# Designing a nanobody against a DUF3037 domain-containing protein

The target, from a DUF3037 domain-containing protein of Actinomycetes: MTRDVYEYAVIRVVPKVERGELINAGVLLYCQPRDYLCARVGLDPVRLRALDPHADVDAVCRALEAYELACGERSGPLAGEPLGGRFRWLTAPRSTIVQTGPVHAGLTTDPDTELARLFDKLVRV

The starting binder, a 118-residue nanobody: QVQLVESGGGLVQPGGSLRLSCAASGFTFSLFIMNWYRQVPGQGLEWVTSIGRYGTTMYADSVKGRFTVSRDNPKSTVSLQMNSLKPEDTGVYYCMALRRSDTPTEHWGQGTQVTVSS

Co-folded model of the target and the binder:
Amino acid sequence: MTRDVYEYAVIRVVPKVERGELINAGVLLYCQPRDYLCARVGLDPVRLRALDPHADVDAVCRALEAYELACGERSGPLAGEPLGGRFRWLTAPRSTIVQTGPVHAGLTTDPDTELARLFDKLVRV
Amino acid sequence: QVQLVESGGGLVQPGGSLRLSCAASGFTFSLFIMNWYRQVPGQGLEWVTSIGRYGTTMYADSVKGRFTVSRDNPKSTVSLQMNSLKPEDTGVYYCMALRRSDTPTEHWGQGTQVTVSS
């Protein structure tokens, strides 16, 4: 199997931007050779409330969900927009409660498997 | 047994309206992102709209402002209100349920025909 270059970023929740405390709540992955863009999100509300007891968990879940929807869902062939541009838009630096971390690169033979691996490693406690 | 059943399709004149419904059974509906796709004659399968588990919606540019997606988790249904219909909206509309988990799951309905014609 050919190894292809991919890029990823963690999707993180920063409940109070000025405090700089965060939790990882998703992974966004782009693999150009495979025409692949996908995100997987998962929030632990106990961890969020530990950082901010007044956090609006539903609003955070909706903001995280927007990353999954913006990837053009699993059937991606209907997106119409170049996936690379969409990835760059999604990973642009922002000062919002839900944002991405830095973009990293790697090699994979299967981006679906890699997304699951990264989610398990970086998001799941 | 997992099942998605679309209904509400039919023949309508340009400028008219239709409301599609998709009834789900056999899985935990509230955990799934719900999607509408359409198969347009002479074209491939086209994404129309999505509604997330928490109500986040997203629409294809071609339908924004004309179509509204909604979901009713207690009734396990997703609906698509289609207004200001154009001949270009003609096609078979499919409901699709998506869950991104350790075992990604994708369920498809059988489709319902929408024809926009004079």

The site includes helical target residues from Cys61 to Ala70, notably Glu65, Glu68 and Leu69. Nearby are strand residues Tyr36 to Val41, loop residues Glu73 and Arg74, and Asp112. The nanobody's CDR2 loop lies against the helix, while CDR3 reaches the strand and loop. Numbering is sequential along each chain, rather than by an antibody scheme.

However plausible they seem, all structures and binding effects here are predictions, not measurements. Each design mutates the parent sequence, the best binder so far, and is compared with it. Mutated residues always belong to the binder.

Design 1. Arginine goes in place of Ser50, valine in place of Arg53 and alanine in place of Ser101. Ser50 grazes target Leu69 and Glu73, Arg53 forms salt bridges with target Glu65 and Glu68, and Ser101 makes a backbone hydrogen bond to target Arg40. The combination is a large predicted loss for binding. No reliable complex emerges, so the cause is unclear.

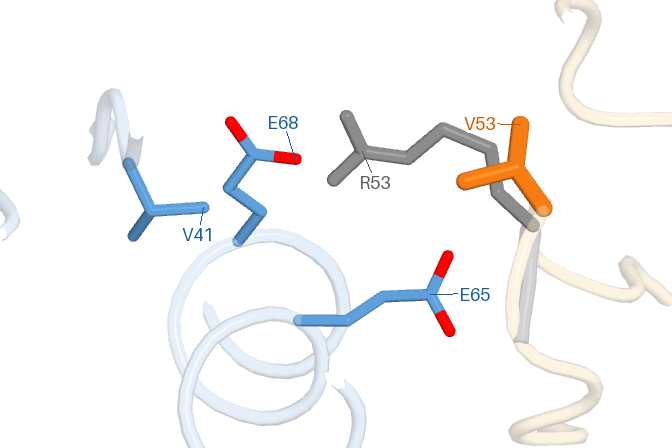
Valine in place of Arg53 near Val41, Glu65 and Glu68, with the old side chain gray, the new one orange and target residues blue. In every panel, a dashed line is a polar contact in that particular model; the discussion ignores those that don't recur across predictions.

Design 2. This has valine in place of Thr56 and tryptophan in place of Asp102. Thr56, in CDR2, hydrogen-bonds to target Glu65 and the Arg62 backbone while resting on Ala66 and Leu69. Asp102, in CDR3, pairs with target Arg40 and Arg124. The variant is predicted to be a worse binder than the parent sequence. Valine keeps the packing but lacks threonine's hydroxyl, and the bond to Arg62 disappears. Tryptophan trades the salt bridges for contact with target Ala116. Either polar loss could matter.

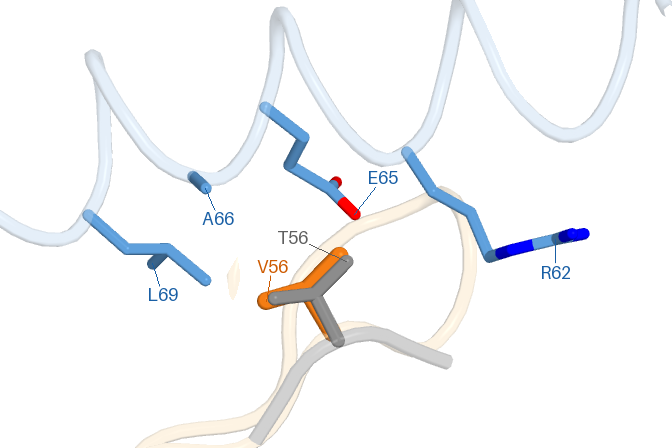
Valine in place of Thr56, with target Arg62, Glu65, Ala66 and Leu69.

Design 3. Aspartate goes in place of the helix-bound Thr56, and isoleucine in place of Leu98, which brushes target Glu73. This binder is predicted to underperform the parent sequence badly. It finds no convincing pose, perhaps because aspartate brings negative charge beside target Glu65.

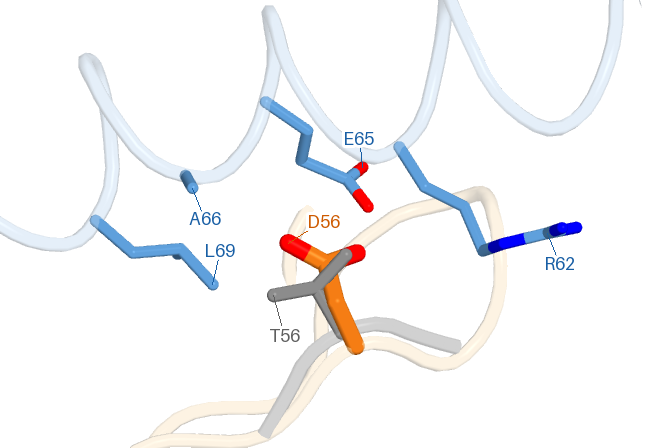
Aspartate in place of Thr56, laid onto the parent pose by target Arg62, Glu65, Ala66 and Leu69.

Design 4. Consider aspartate in place of Thr56 again, now with glycine in place of Arg100, which lies against target Cys38 and hydrogen-bonds to the Ala39 backbone. Predicted affinity is sharply lowered. The binding mode is again uncertain. Suspicion falls on the shared aspartate, although it is never tested alone.

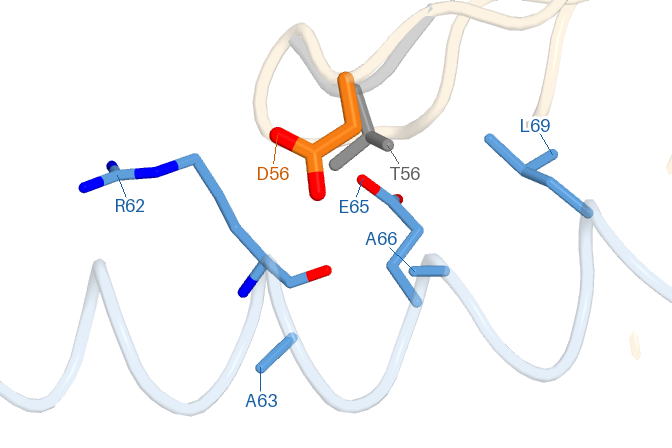
Aspartate in place of Thr56, overlaid on the parent pose near target Arg62, Ala63, Glu65, Ala66 and Leu69.

Design 5. Isoleucine in place of Arg53 alters the partner of target Glu65 and Glu68, and threonine in place of Ser101 alters that of target Arg40. The pair is predicted to be about binding-neutral, and the parent sequence stays. Ile53 loses the salt bridges but keeps a backbone hydrogen bond to Glu65, while Thr101 makes no lasting contact. Those salt bridges appear dispensable, perhaps because water competes well for exposed charges.

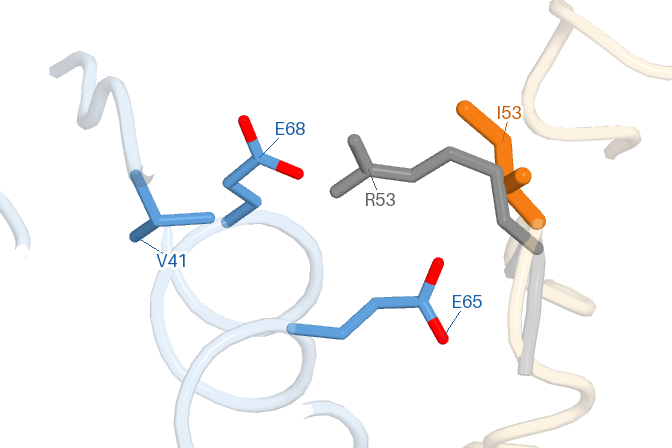
Isoleucine in place of Arg53, with target Val41, Glu65 and Glu68.

Design 6. CDR2 takes histidine in place of Arg53, tryptophan in place of Tyr54 and glutamine in place of Thr56. All the old residues hydrogen-bond to target Glu65, and Tyr54 also covers target Cys61 and Arg62. The variant is computed to be a far worse binder than the parent sequence. No dependable pose results; larger side chains at 54 and 56 may fit the helix poorly.

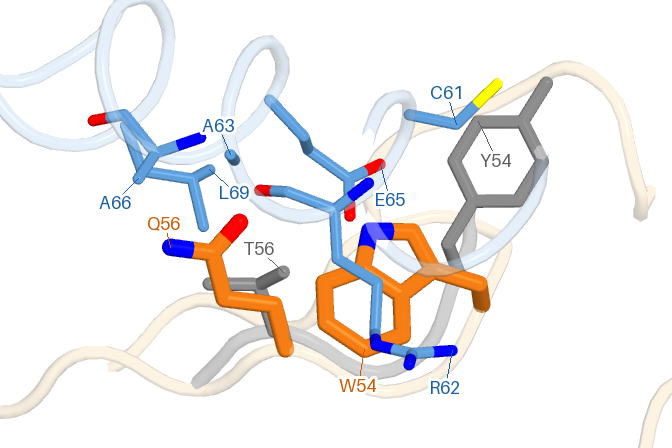
Glutamine in place of Thr56 and tryptophan in place of Tyr54, laid onto the parent pose along target Cys61, Arg62, Glu65 and Leu69.

Design 7. Leucine goes in place of Gly55, which skims target Glu65, and lysine in place of Glu106, which forms a salt bridge with target Arg74. This binder is predicted to outbind the parent sequence by a wide margin, and both mutations are carried forward. Leu55 hardly meets the target and Lys106 has no stable partner, so their contacts do not explain the gain. Reversing the charge may suit this acidic site, or leucine may influence the loop's shape.

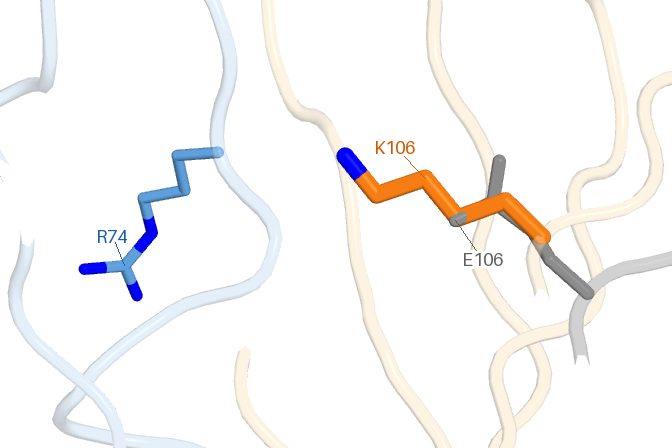
Lysine in place of Glu106, with target Arg74.

Design 8. Consider serine in place of Leu55, still just brushing target Glu65, and glycine in place of Leu98, which now rests on target Glu73. Modelled affinity is greatly lowered. Ser55 stays peripheral, Gly98 loses contact and the binder shifts. Its Trp47 meets target Ser75, but Met96 and Arg100 leave target Glu73, and Asp102 leaves target Arg40. A flexible glycine may loosen CDR3, though serine could contribute.

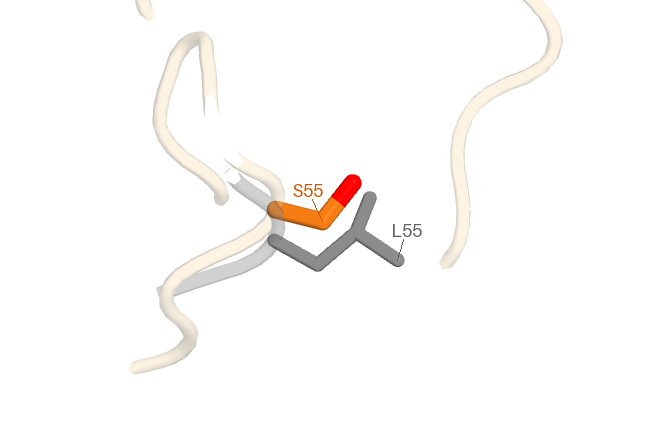
Serine in place of Leu55, with no target residue near enough to draw.

Design 9. Arginine goes in place of Tyr54, over target Cys61, Arg62 and Glu65, and tryptophan in place of Asp102, the partner of target Arg40 and Arg124. Together they are a large predicted loss for binding. Arg54 keeps its backbone bond to Glu65 but leaves Arg62, possibly through charge repulsion, and Trp102 only grazes target Asp112. The pose moves, breaking the salt bridges from binder Arg53 to target Glu65 and binder Arg100 to target Glu73.

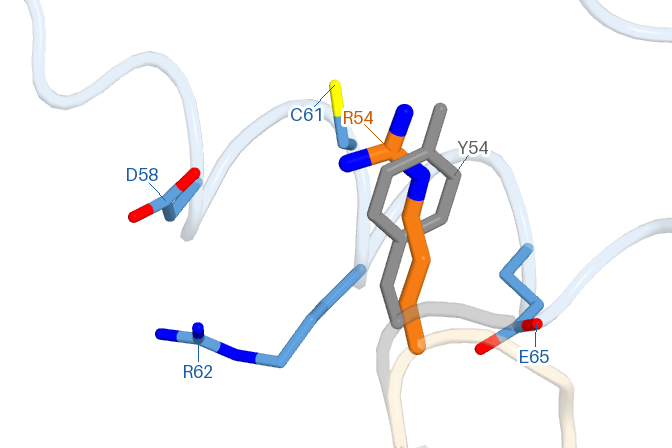
Arginine in place of Tyr54, with target Asp58, Cys61, Arg62 and Glu65.

Design 10. Asparagine goes in place of Tyr54, and isoleucine in place of Met58. Tyrosine covers target Cys61, Arg62 and Glu65, while methionine spans target Ala66, Leu69 and Ala70. The variant is expected to be a worse binder than the parent sequence. Asn54 adds a hydrogen bond to Glu65 but leaves Cys61 and Arg62, and Ile58 reaches only Leu69. The new bond apparently cannot repay the lost packing.

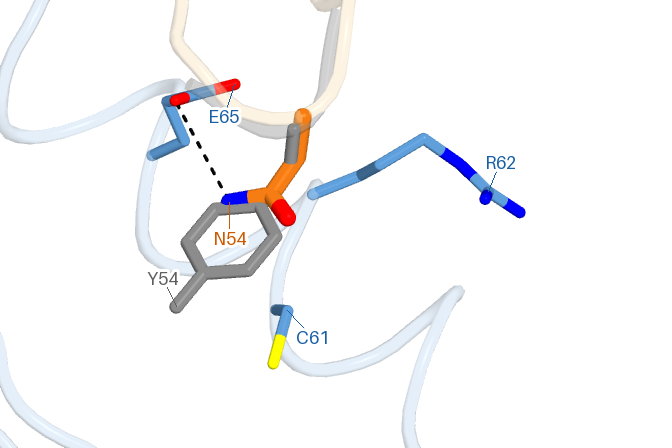
Asparagine in place of Tyr54, with target Cys61, Arg62 and Glu65.

Design 11. This has proline in place of Ile33, a CDR1 residue against target Glu68 and Leu69, and phenylalanine in place of Leu98, against target Glu73. The binder is predicted to fall far short of the parent sequence. Pro33 retains only Leu69, and Phe98 has no steady contact. Binder Arg100 abandons target Cys38 and Glu73 for Asp112, and binder Arg53 loses its salt bridge to target Glu65. Either mutation may disturb how the loops sit.

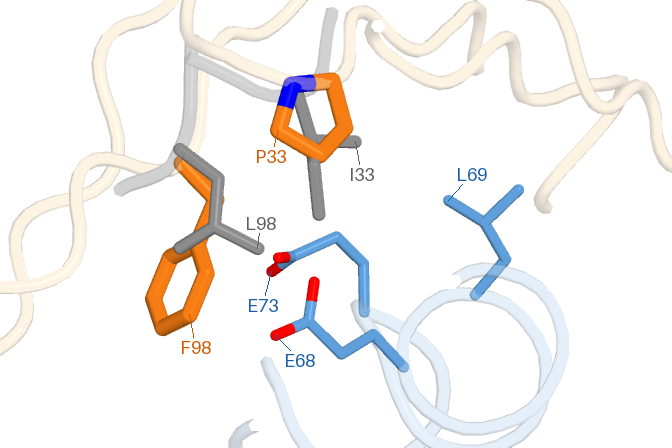
Proline in place of Ile33 and phenylalanine in place of Leu98, with target Glu68, Leu69 and Glu73.

Design 12. Consider aspartate in place of Asn35, threonine in place of Gly52 and arginine in place of Tyr54. Asn35 has no regular partner, Gly52 skims target Glu65 and Leu69, and Tyr54 lies on the helix at target Cys61. Predicted affinity drops steeply. The complex cannot be modelled confidently. Position 52 may lack room for a side chain, but Arg54 also accompanies the loss in design 9.

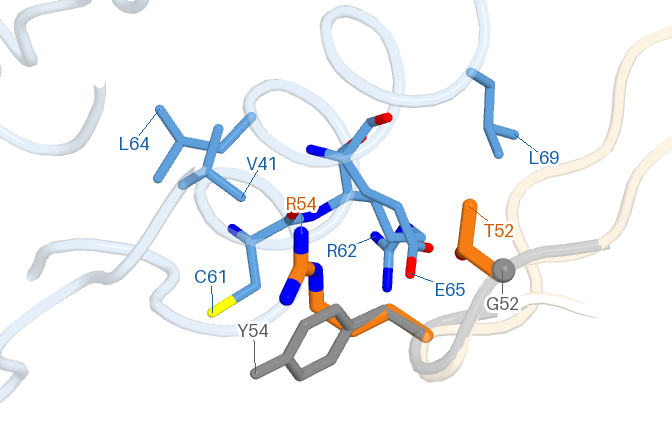
Arginine in place of Tyr54 and threonine in place of Gly52, laid onto the parent pose near target Cys61, Arg62, Glu65 and Leu69.

Design 13. Aspartate goes in place of Arg53, phenylalanine in place of Ser101 and lysine in place of Pro104. Arg53 pairs with target Glu65 and Glu68, Ser101 brushes target Arg40, and Pro104 rests on target Asp112. The set is a predicted gain for binding and is carried forward. Asp53 keeps just the backbone bond to Glu65, Phe101 lies against Arg40 and Glu68, and Lys104 forms a salt bridge with Asp112.

The pose shifts too. Binder Arg100 exchanges target Cys38 and Glu73 for Glu68, binder Thr103 meets target Tyr36, and binder Met96 leaves Glu73. The new CDR3 contacts plausibly outweigh these losses and the approach of binder Asp102 to the like-charged Asp112.

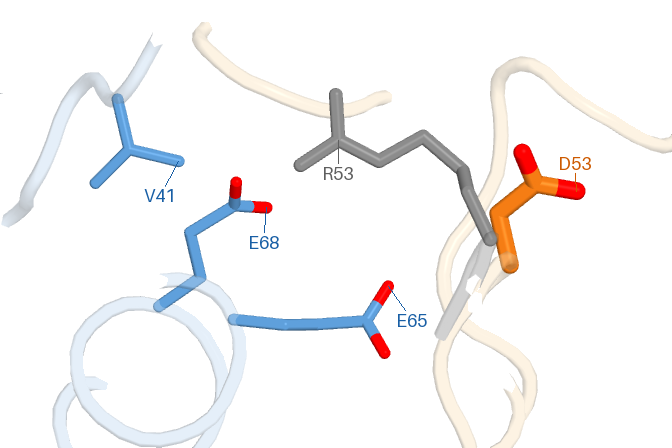
Aspartate in place of Arg53, with target Val41, Glu65 and Glu68.

Design 14. Isoleucine goes in place of Thr56, still bonded to target Arg62 and Glu65, and asparagine in place of Phe101, against target Arg40 and Glu68. The variant is predicted to be a much worse binder than the parent sequence. No credible pose remains. Losing the hydroxyl, the aromatic ring or both could be responsible.

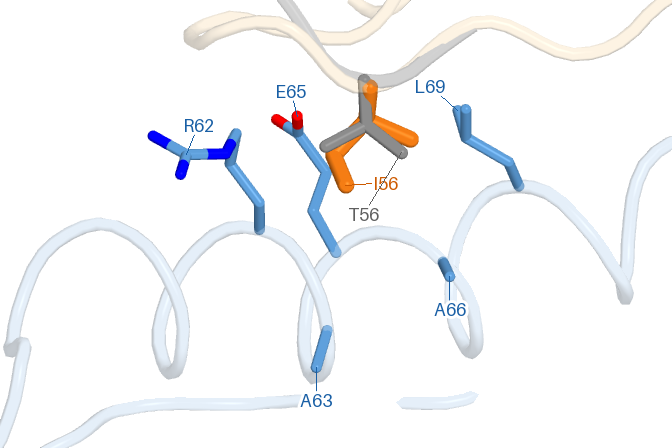
Isoleucine in place of Thr56, laid onto the parent pose by target Arg62, Glu65, Ala66 and Leu69.

Design 15. Tryptophan goes in place of Gly52, beside target Glu65 and Leu69, and tyrosine in place of Phe101, on target Arg40 and Glu68. This binder is computed to underperform the parent sequence severely. Its placement is unresolved. Crowding at 52 would agree with design 12, though tyrosine's added hydroxyl cannot be cleared of blame.

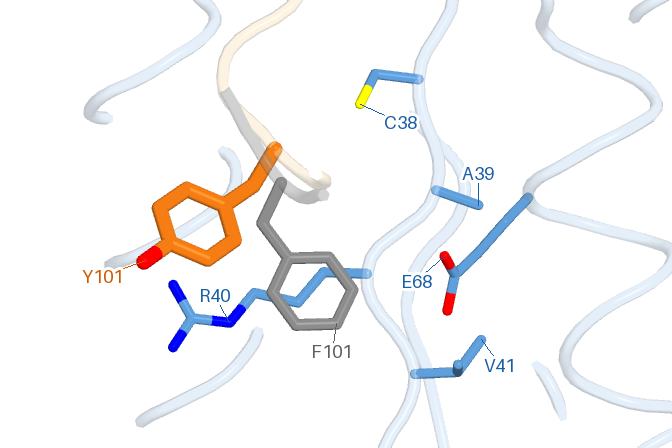
Tyrosine in place of Phe101, laid onto the parent pose near target Cys38, Arg40, Val41 and Glu68.

Design 16. Consider isoleucine in place of both Thr56 and Thr57, with tyrosine in place of Lys104. Thr56 hydrogen-bonds to the helix, Thr57 grazes target Leu69, and Lys104 pairs with target Asp112. Expected affinity is greatly lowered. No trustworthy complex appears, possibly because both loops give up polar anchors.

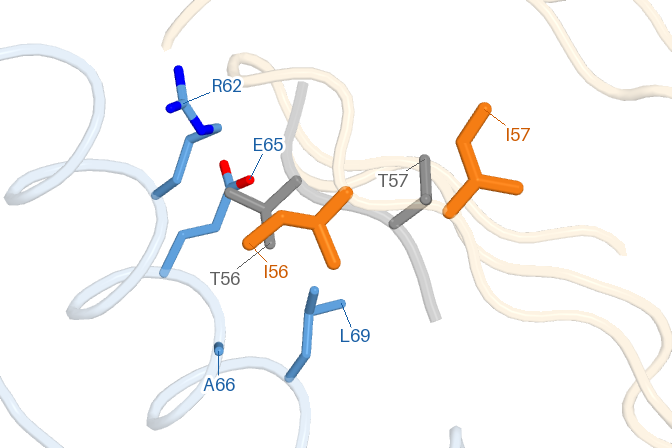
Isoleucine in place of Thr56 and Thr57, with target Arg62, Glu65, Ala66 and Leu69.

Design 17. Leucine goes in place of Tyr54, now against target Cys61 and Glu65, and serine in place of Asp102, near target Asp112. The pair is a predicted gain for binding and is kept. Leu54 preserves the packing and the backbone bond to Glu65, while Ser102 lightly touches target Cys38 and Asp112. Relief of charge repulsion is a likely reason, though leucine may also help.

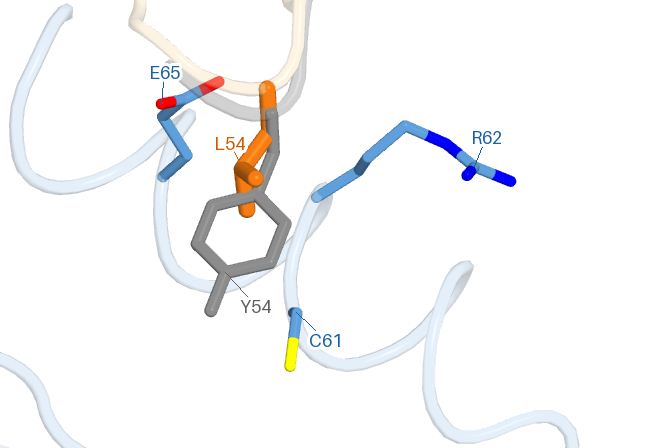
Leucine in place of Tyr54, with target Cys61, Arg62 and Glu65.

Design 17 is the best overall, with a confidently modelled interface and far better predicted binding than the start. It carries Asp53, Leu54, Leu55, Phe101, Ser102, Lys104 and Lys106.

Its sequence: QVQLVESGGGLVQPGGSLRLSCAASGFTFSLFIMNWYRQVPGQGLEWVTSIGDLLTTMYADSVKGRFTVSRDNPKSTVSLQMNSLKPEDTGVYYCMALRRFSTKTKHWGQGTQVTVSS

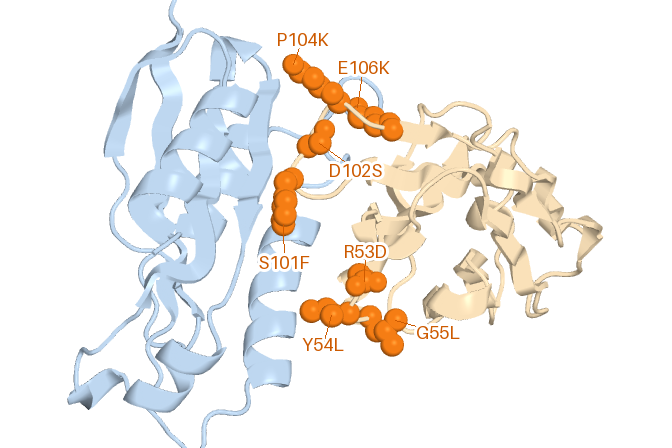
The final complex, with the target pale blue, the binder pale orange and side chains that differ from the start as orange spheres.

Since mutations always come in combination, the preferences of single positions are inferences. Along the target helix, the predictions favor binder Thr56, whose compact side chain both hydrogen-bonds and packs; every design replacing it fares worse. They also favor leucine or tyrosine at 54 over target Cys61, Met58 across target Ala66, Leu69 and Ala70, and Ile33 on Leu69. Position 53 needs no positive charge, and its backbone bond to target Glu65 persists with isoleucine or aspartate.

In CDR3, the predictions favor aromatic Phe101 against target Arg40 and Glu68, and positive charges facing the target's acids. In the final model, binder Arg100 pairs with Glu68, Lys104 with Asp112 and Lys106 with Glu73. Binder Thr103 rests on target Tyr36 and Cys38, while Met96 and framework Tyr37 meet target Glu73, and framework Trp47 meets target Arg74. Once Phe101 and Lys104 are present, a small neutral residue suits 102.

The predictions argue against a side chain at 52, arginine at 54, tryptophan at 102, replacing Leu98, and an acid at 56 or close to target Asp112.